Mutations in an antibody Fv modelled against a halobacterial acyl dehydratase

The starting design is an antibody Fv that sits across several strands and adjoining loops of an acyl dehydratase from Halobacteria. All structures and effects on binding described here are computed, not measured.

Target sequence: MPPQEGDTHVVERSFSPETVRQFADLSGDDQPRHTEPDPDGRLLVHGLLTATLPTEVGGELGVLGRTFEFEFHRPVYTGQTVRCACVVEAVEETDDRYDLTVGVTCTRDGDVVMTGSVTGIVEG

Starting design: VH: QVQLVQSGAEVKKPGASVKVSCRASGYTFYDHEMHWVRQAPGQGLEWMGWSYPKDGDTNYTQKFQGRVTLTTDTSINTAYMELSRLRPDDTAVYYCARRHSSPDMVLALDPWGQGTLVTVSS VL: QSVLTQPPSASGSPGQSVTISCTGTSNGFVYRYLLSWYQHHPGKAPKLMIYEVSKRPSGVPDRFSGSKSGNTASLTVSGLQAEDEADYYCNSLGRGLKYVFGGGTKLTVL

A model of the two together, with the target as the first chain:
């Protein structure tokens, strides 16, 4: 099915301390804020770990990402649910593919934690 | 009923400061950013910034950085906009407006206060 | 802010439809589907008419509709009535969660 302007995809996820520690190992960003619990037993989630939510949407839609631009506005802690809304904001058909611009807004309890823009392509 | 009630009109001289209040009712003040927007005579709406009661965070447009201070007092559900070193071109109606936090209305400003006229003249 | 461009005026007769445009710069508007429209009658508080391009808050008549194509959003007011005479502003989100308003369009009902 060809993508259309206005198409919306939502992913929700919370990150466990185990997941955050695994990402710290994977990314090499193992600062204490990501590996040592705060007084409430929580770890700070990496901004780029939150950014995997729009990449999950891209994978489901078969999008080959070309540019990713994200701004991180507020912290996310383990156990908090992040809602990531991805909206196709522009579609341009070229040759045998579609060039997309996707707007990304992630919230946690009504607070905007991340905004972003992704460009990419979808074949057929 | 959600309401934002602002303080009354002010007349100031250049170089002075003004502090406009915005008292909120009918919703959980703690959970919503309060935005400030002004309209100078014959001009359009101009966003100034927001303050967030939950954590005290603020965000100012570049133009007002260093002259504007946005604060909140959660004990009386009131937001404040203070603008210093006033110039005649700061004459405007100043509005407060609540950011909606519902996932399906995120970033919309609703409701708005009635506006506060600040006149800056010699 | 000039990153959202609106015509300075629009007009129509009672019962007609009028469309007001809001065009972003190449990178300032297309970014996000978080565009809103506000109605502003002189002496009153602005009122939210449309959010997320095309959605209406409760209490806004369905003769107000919004759409977007590429870098241009549109507010359409059908079945014009005298009380629709007002200034209309588009608003979107820029970088750093900073809000940007269009310059406004004065709608006159003839």
């Amino acid at each position: 099915m060809p993508p259309q302007e206005g198409d919306t995809h939502v992913v929700e996820r919370s990150f466990s301390p185990e997941t955050v520690r695994q990402f710290a190992d994977l990314s090499g960003d193992d600062q204490p804020r990501h590996t040592e619990p705060d007084p409430d037993g929580r770890l700070l989630v990496h901004g780029l770990l939150t950014a995997t939510l729009p990449t999950e949407v891209g994978g489901e839609l078969g999008v080959l990402g070309r540019t990713f631009e994200f701004e991180f506005h507020r912290p996310v802690y383990t156990g908090q649910t992040v809602r990531c809304a991805c909206v196709v904001e522009a579609v341009e058909e070229t040759d045998d593919r579609y060039d997309l611009t996707v707007g990304v807004t992630c919230t946690r309890d009504g607070d905007v934690v991340m905004t972003g823009s992704v460009t990419g392509i979808v074949e057929g | 009923q959600v309401q934002l009630v602002q303080s009354g009109a002010e007349v100031k001289k250049p170089g002075a400061s003004v502090k406009v209040s915005c008292r909120a009712s009918g919703y959980t003040f703690y959970d919503h950013e309060m935005h400030w927007v002004r309209q100078a005579p014959g001009q359009g709406l101009e966003w100034m910034g927001w303050s967030y009661p939950k954590d005290g965070d603020t965000n100012y447009t570049q133009k007002f950085q260093g002259r504007v201070t946005l604060t909140t007092d959660t004990s009386i559900n009131t937001a404040y906009m203070e603008l210093s070193r006033l110039r005649p071109d700061d004459t405007a109606v100043y509005y407060c407006a609540r950011r909606h936090s519902s996932p399906d209305m995120v970033l919309a400003l609703d409701p708005w206060g009635q506006g506060t006229l600040v006149t800056v003249s010699s | 802010q000039s990153v959202l461009t609106q015509p300075p005026s629009a007009s129509g007769s009672p019962g007609q439809s009028v469309t007001i445009s809001c065009t972003g710069t190449s990178n300032g508007f297309v970014y996000r589907y978080l565009l809103s429209w506000y109605q502003h009658h002189p002496g009153k508080a602005p009122k939210l008419m449309i959010y997320e391009v095309s959605k209406r808050p409760s209490g806004v008549p369905d003769r107000f509709s919004g759409s977007k194509s590429g870098n241009t959003a549109s507010l359409t007011v059908s079945g014009l009535q005298a009380e629709d005479e007002a200034d209309y502003y588009c608003n979107s989100l820029g970088r750093g969660l900073k809000y940007v308003f269009g310059g406004g369009t004065k709608l006159t009902v003839l």

Numbering is sequential along each chain. VH covers the target's loops: Glu33 forms a salt bridge with target Arg74, Tyr52 and Lys54 engage target Asp111, and Arg99 and Ser101 meet target Gly110. VL lies over the strands: Arg95 pairs with target Glu69 and Glu71, Leu97 rests on target His73 and Val112, and Arg32, Tyr33 and Lys68 hydrogen-bond to target Glu89. Each mutant is compared with its parent, the best design up to that point.

Mutant 1. VL Tyr33His, Gly96Tyr and Leu97Pro amount to a large downgrade in predicted binding, with no reliable pose. In the parent, Tyr33 packs against target Val87, the Gly96 backbone bonds to target Glu71, and Leu97 covers target His73 and Val112. Histidine offers a smaller ring, while tyrosine and proline may distort CDR-L3. The effects cannot be separated.

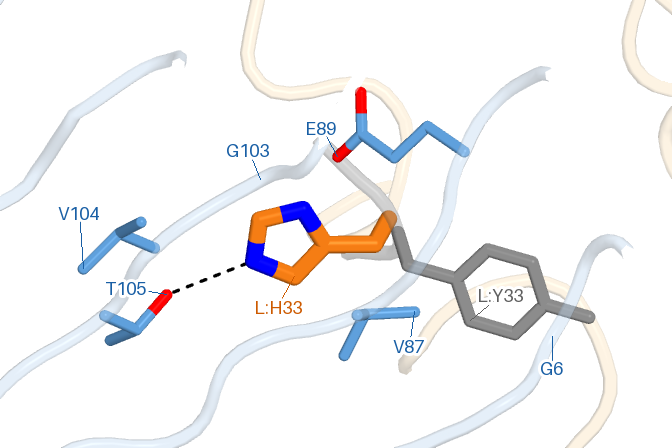
VL Tyr33His near target Val87 and Glu89, with the old side chain gray, the new one orange and target residues blue. Throughout, dashed lines are the polar contacts of just the one model drawn; the description keeps to bonds found in a majority of the models.

Mutant 2. Following VH Arg99Tyr and Leu107Arg, the complex shows impaired predicted binding. Tyr99 loses arginine's hydrogen bond to the target Gly110 backbone, and Arg107 only trades a marginal contact with target Val112 for one with target Thr105. VH Lys54 gains contacts with target Asp109 and Asp111, but VL Gly70 loses its bond to target Glu5. Arginine's long, flexible hydrogen-bond donor may suit position 99 better than a ring.

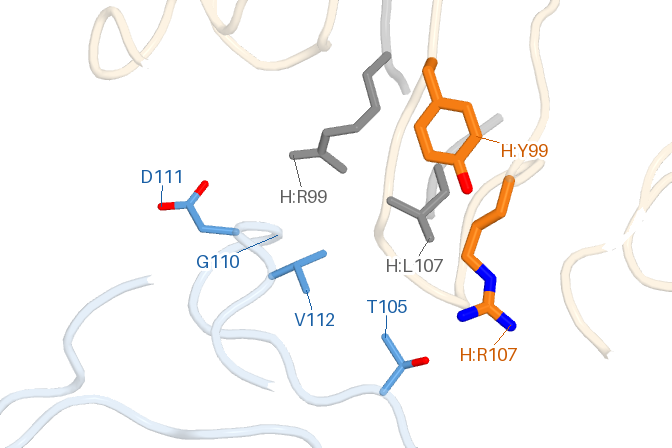
VH Arg99Tyr and Leu107Arg with target Thr105, Gly110, Asp111 and Val112.

Mutant 3. The VL Arg32Gln, Arg95Tyr variant is predicted to be a weaker binder than the parent. Gln32 keeps the backbone bond to target Glu89. Tyr95 packs against target Glu69 and Glu71 and hydrogen-bonds to the former, but both salt bridges disappear. Losing positive charge beside this acidic pair is the likeliest cost.

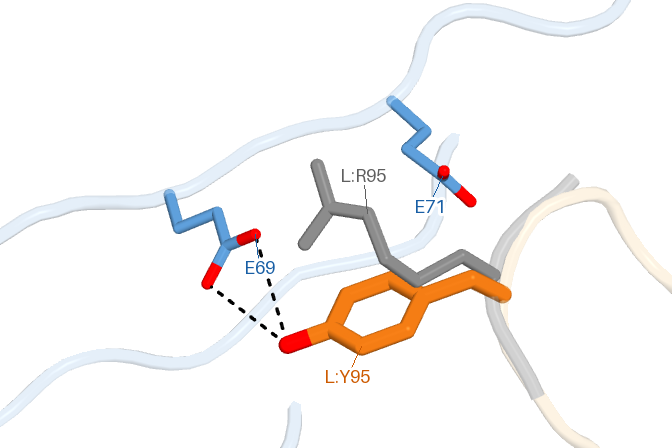
VL Arg95Tyr beside target Glu69 and Glu71.

Mutant 4. VH Glu33Gln and Ser101Asp with VL Gly96Asn appear to compromise modelled binding severely, leaving the pose uncertain. Glutamine cannot maintain the salt bridge to target Arg74. Aspartate replaces a serine lying against target Gly110, potentially bringing negative charge near target Asp109 and Asp111. Asn96 adds a side chain where glycine's backbone meets target Glu71. Any of these could contribute.

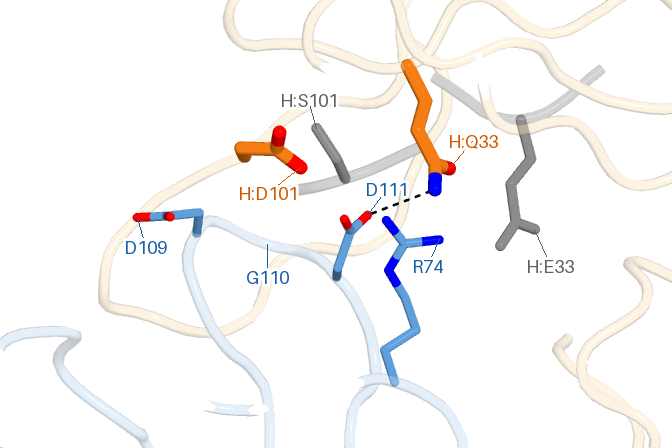
VH Ser101Asp and Glu33Gln with target Arg74, Asp109, Gly110 and Asp111.

Mutant 5. In predicted binding, VL Tyr31Arg and Leu97Gly are a long step backward, and no dependable pose emerges. Tyr31 only grazes target Glu89, Gly116 and Ser117 in the parent. Glycine removes the leucine side chain that covers target His73 and Val112, a plausible but unisolated cause.

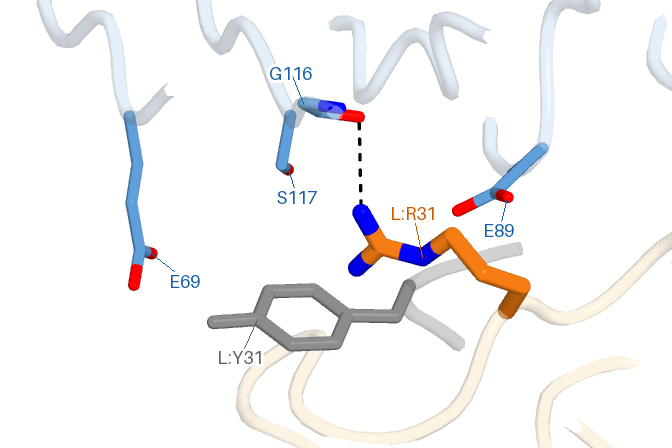
VL Tyr31Arg near target Glu69, Glu89, Gly116 and Ser117.

Mutant 6. VL Arg32Ser, Tyr33Gln and Arg95Tyr represent a major downgrade in computed binding, with the Fv no longer placed reliably. They remove the ring against target Val87 and the charge facing target Glu69 and Glu71. Mutant 3 retains a pose with Tyr95, so the further damage probably arises at positions 32 and 33, whose backbones hold target Glu89 in the parent.

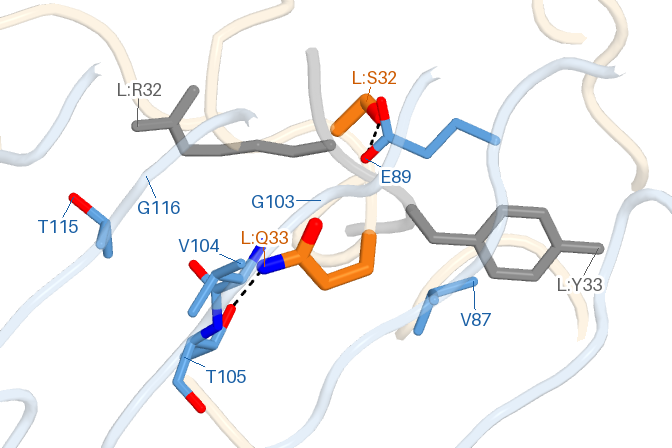
VL Tyr33Gln and Arg32Ser with target Val87, Glu89 and the Gly103 to Thr105 stretch.

Mutant 7. After VH Tyr52Leu, Asp55Thr and Arg99Trp, predicted binding is greatly impaired and the pose is unresolved. Tyr52 normally packs against target Arg74 and Asp111 and hydrogen-bonds to the latter, which leucine's side chain cannot do. Bulky tryptophan replaces the arginine bonded to target Gly110. Asp55 is peripheral to target Arg74, so the other two mutations seem likelier causes.

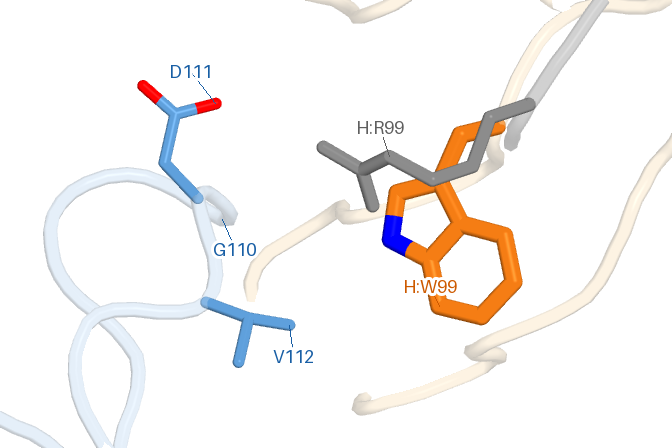
VH Arg99Trp near target Gly110, Asp111 and Val112.

Mutant 8. The VL Val30Met, Tyr31Ile variant is a stronger predicted binder and becomes the parent. Val30 has no consistent contact, whereas the longer methionine reaches target Glu89 and Thr101. Ile31 only brushes target Glu89. VL Arg32 also gains packing against target Glu89, and VL Tyr33 against target Glu5, suggesting that CDR-L1 settles more closely as a whole.

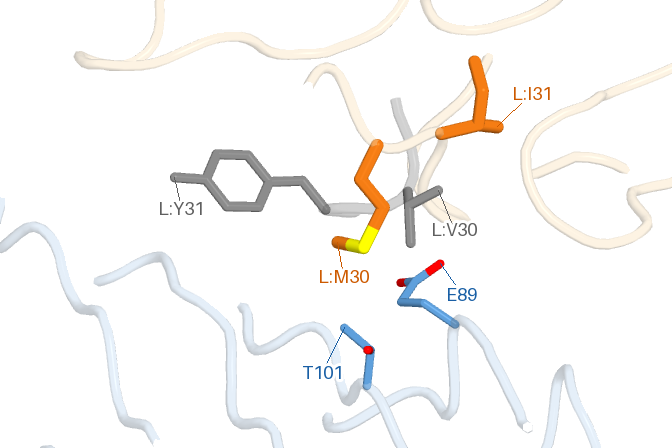
VL Tyr31Ile and Val30Met near target Glu89 and Thr101, with the old binder overlaid on the new pose.

Mutant 9. VH Leu107His with VL Ile31Phe and Leu93Tyr appears to weaken computed binding sharply. His107 loses a faint contact with target Val112, Phe31 remains marginal at target Glu89, and Tyr93 skims target Val112 instead of Thr115. VL Phe29 gains packing against target Gly116, while VL Met30 leaves target Thr101. These small shifts do not explain so large a decline.

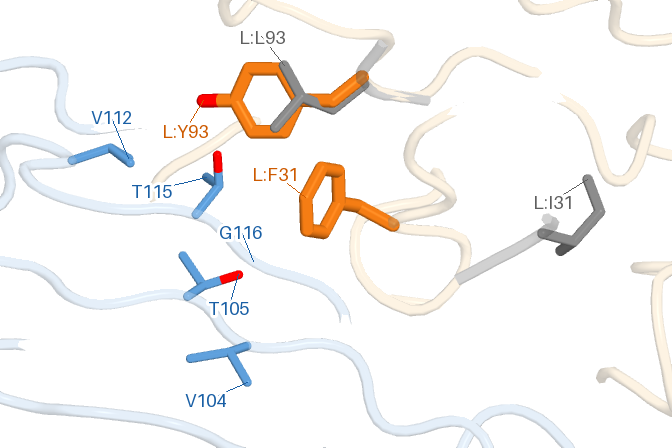
VL Ile31Phe and Leu93Tyr near target Val104, Val112, Thr115 and Gly116, with the old binder overlaid on the new pose.

Mutant 10. VH Pro103Asn and Asp104Glu are neither a clear gain nor a clear loss in predicted binding, and the parent stays. Asn103 preserves the packing against target Arg83 and adds a hydrogen bond to target Thr107, while Glu104 loses a slight contact with that arginine. VL Leu34 gains packing against target Thr105 as VH Ser101 leaves target Gly110. The changes may cancel.

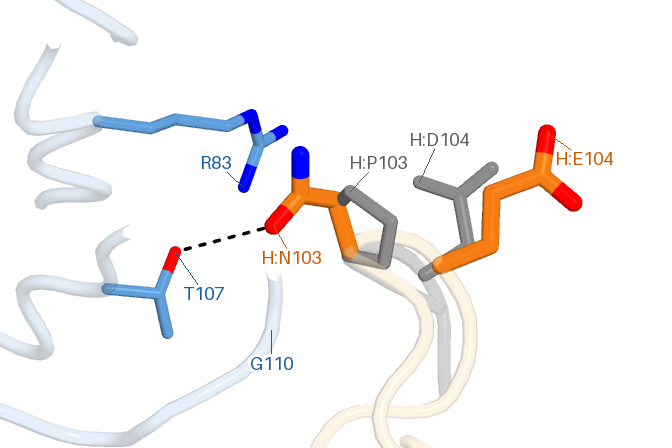
VH Pro103Asn and Asp104Glu with target Arg83, Thr107 and Gly110.

Mutant 11. VH Pro103Asn and Leu107Asn with VL Arg32Phe are a predicted upgrade, and all three are carried forward. Unlike proline, Asn103 can donate hydrogen bonds, and it now bonds to target Arg83, Thr107 and the Gly110 backbone. Asn107 makes no lasting contact. The parent's Arg32 forms a salt bridge with target Glu89 and contacts target Gly103 through Thr105; Phe32 has only a backbone bond to that glutamate. VL Phe29 gains packing against target Glu69, Glu71 and Thr115, while VH Ser101, VL Met30 and VL Tyr33 each lose a contact. Since Asn103 also occurs in the neutral mutant 10, the benefit may depend on the combination.

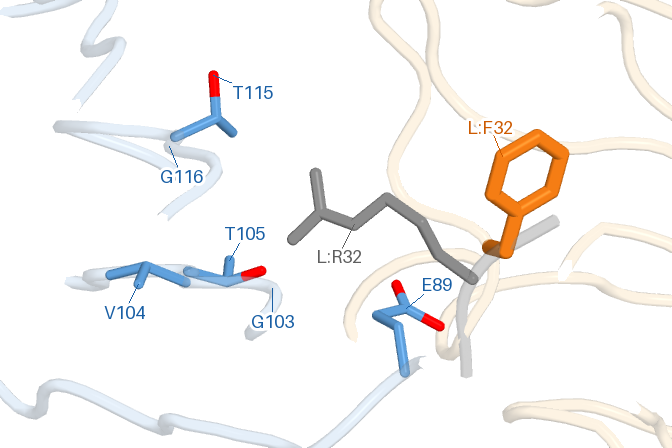
VL Arg32Phe with target Glu89, Gly103, Val104, Thr105, Thr115 and Gly116.

Mutant 12. With VL Met30Val, Ile31Tyr and Phe32Arg, the complex shows reduced predicted binding. These restore the starting CDR-L1. Arg32 keeps the backbone bond to target Glu89, but Val30 and Tyr31 only graze that residue. The packing of Ile31 against target Thr115 is lost, as is that of VL Phe29 against target Glu69, Glu71 and Thr115. The parent's loop sequence thus seems to cover these strands better.

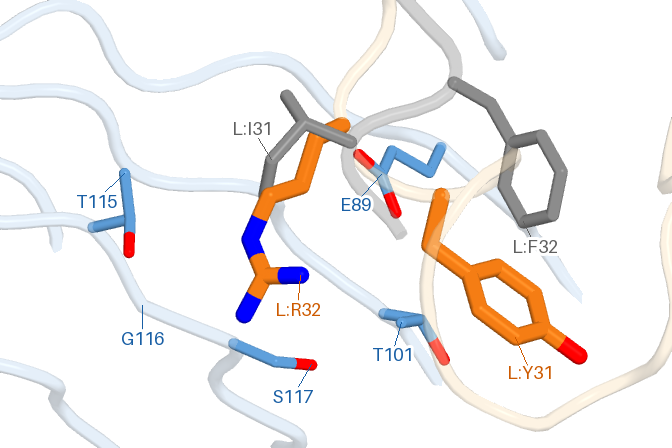
VL Ile31Tyr and Phe32Arg near target Glu89, Thr101 and Thr115, with the old binder overlaid on the new pose.

Mutant 13. The variant with VH Asn103Tyr and VL Arg95Lys and Leu97Asn is predicted to bind far more weakly. Tyr103 still packs against target Arg83 but loses all of asparagine's hydrogen bonds. Lys95 forms neither salt bridge with target Glu69 and Glu71, suggesting that arginine's reach and shape matter beyond its charge. Polar Asn97 keeps target His73 but loses hydrophobic Val112.

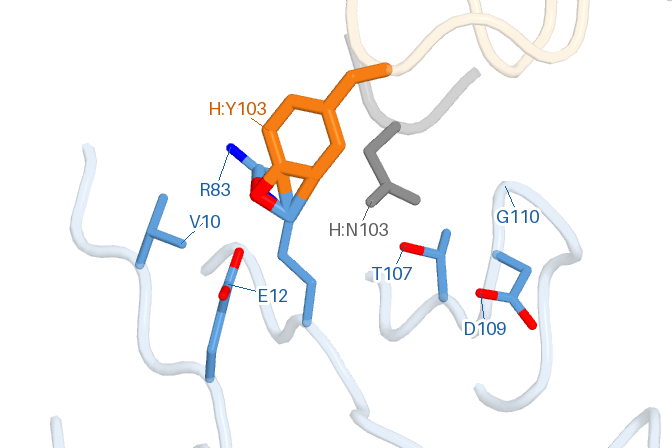
VH Asn103Tyr with target Arg83, Thr107, Asp109 and Gly110.

Mutant 14. VL Met30Tyr and Gly94Leu appear to boost modelled binding and are retained. Met30 has no persistent contact in this parent, whereas Tyr30 spreads over target Glu69, Glu71, Thr115, Gly116 and Ser117, taking over the patch that VL Phe29 vacates. VL Ile31 gains target Gly103 and Val104, and VH Val106 gains target Thr105. Leu94 loses glycine's slight contact with target Glu71. The tyrosine is the more evident contributor, although an indirect role for leucine remains possible.

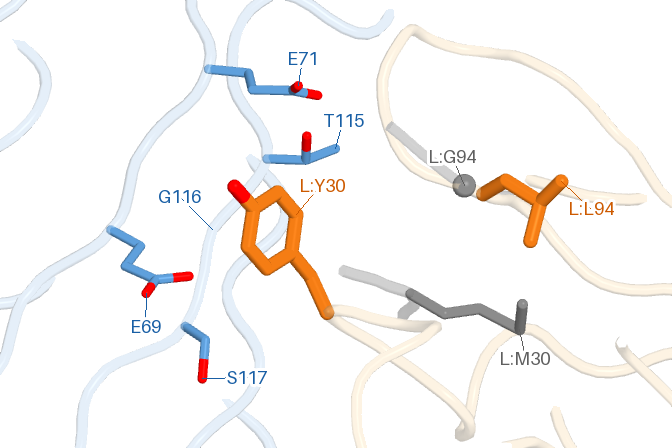
VL Met30Tyr and Gly94Leu with target Glu69, Glu71, Thr115, Gly116 and Ser117.

Mutant 14 is the best design overall, with a confidently modelled interface and much better predicted binding than the start. It carries VH Pro103Asn and Leu107Asn, and VL Val30Tyr, Tyr31Ile, Arg32Phe and Gly94Leu.

Final design: VH: QVQLVQSGAEVKKPGASVKVSCRASGYTFYDHEMHWVRQAPGQGLEWMGWSYPKDGDTNYTQKFQGRVTLTTDTSINTAYMELSRLRPDDTAVYYCARRHSSNDMVNALDPWGQGTLVTVSS VL: QSVLTQPPSASGSPGQSVTISCTGTSNGFYIFYLLSWYQHHPGKAPKLMIYEVSKRPSGVPDRFSGSKSGNTASLTVSGLQAEDEADYYCNSLLRGLKYVFGGGTKLTVL

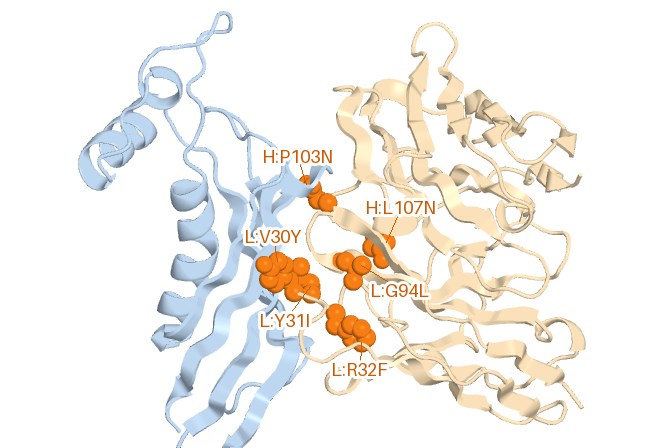
The final complex, with the target pale blue, the binder pale orange and side chains that differ from the start as orange spheres.

The predictions favor polar partners around the target's loops: acidic VH Glu33 for target Arg74, VH Tyr52 and basic Lys54 for target Asp111, VH Arg99 for target Gly110, and a compact hydrogen-bonding residue, VH Asn103, between target Arg83 and Thr107. Over the strands they favor broad packing, with aromatic VL Tyr30 across target Glu69, Glu71 and Thr115 through Ser117, aliphatic VL Ile31 against target Val104, and VL Tyr33 against target Val87. VL Arg95 and Lys68 supply positive charge to the target's glutamates, while VL Gly96 provides a backbone bond and Leu97 covers target His73 and Val112.

Because every mutant combines mutations, individual preferences remain inferences. The predictions disfavor replacing VL Tyr33, Arg95, Gly96 or Leu97, putting aromatic rings at VH 99 or 103, and removing the charge of VH Glu33 or the ring of VH Tyr52.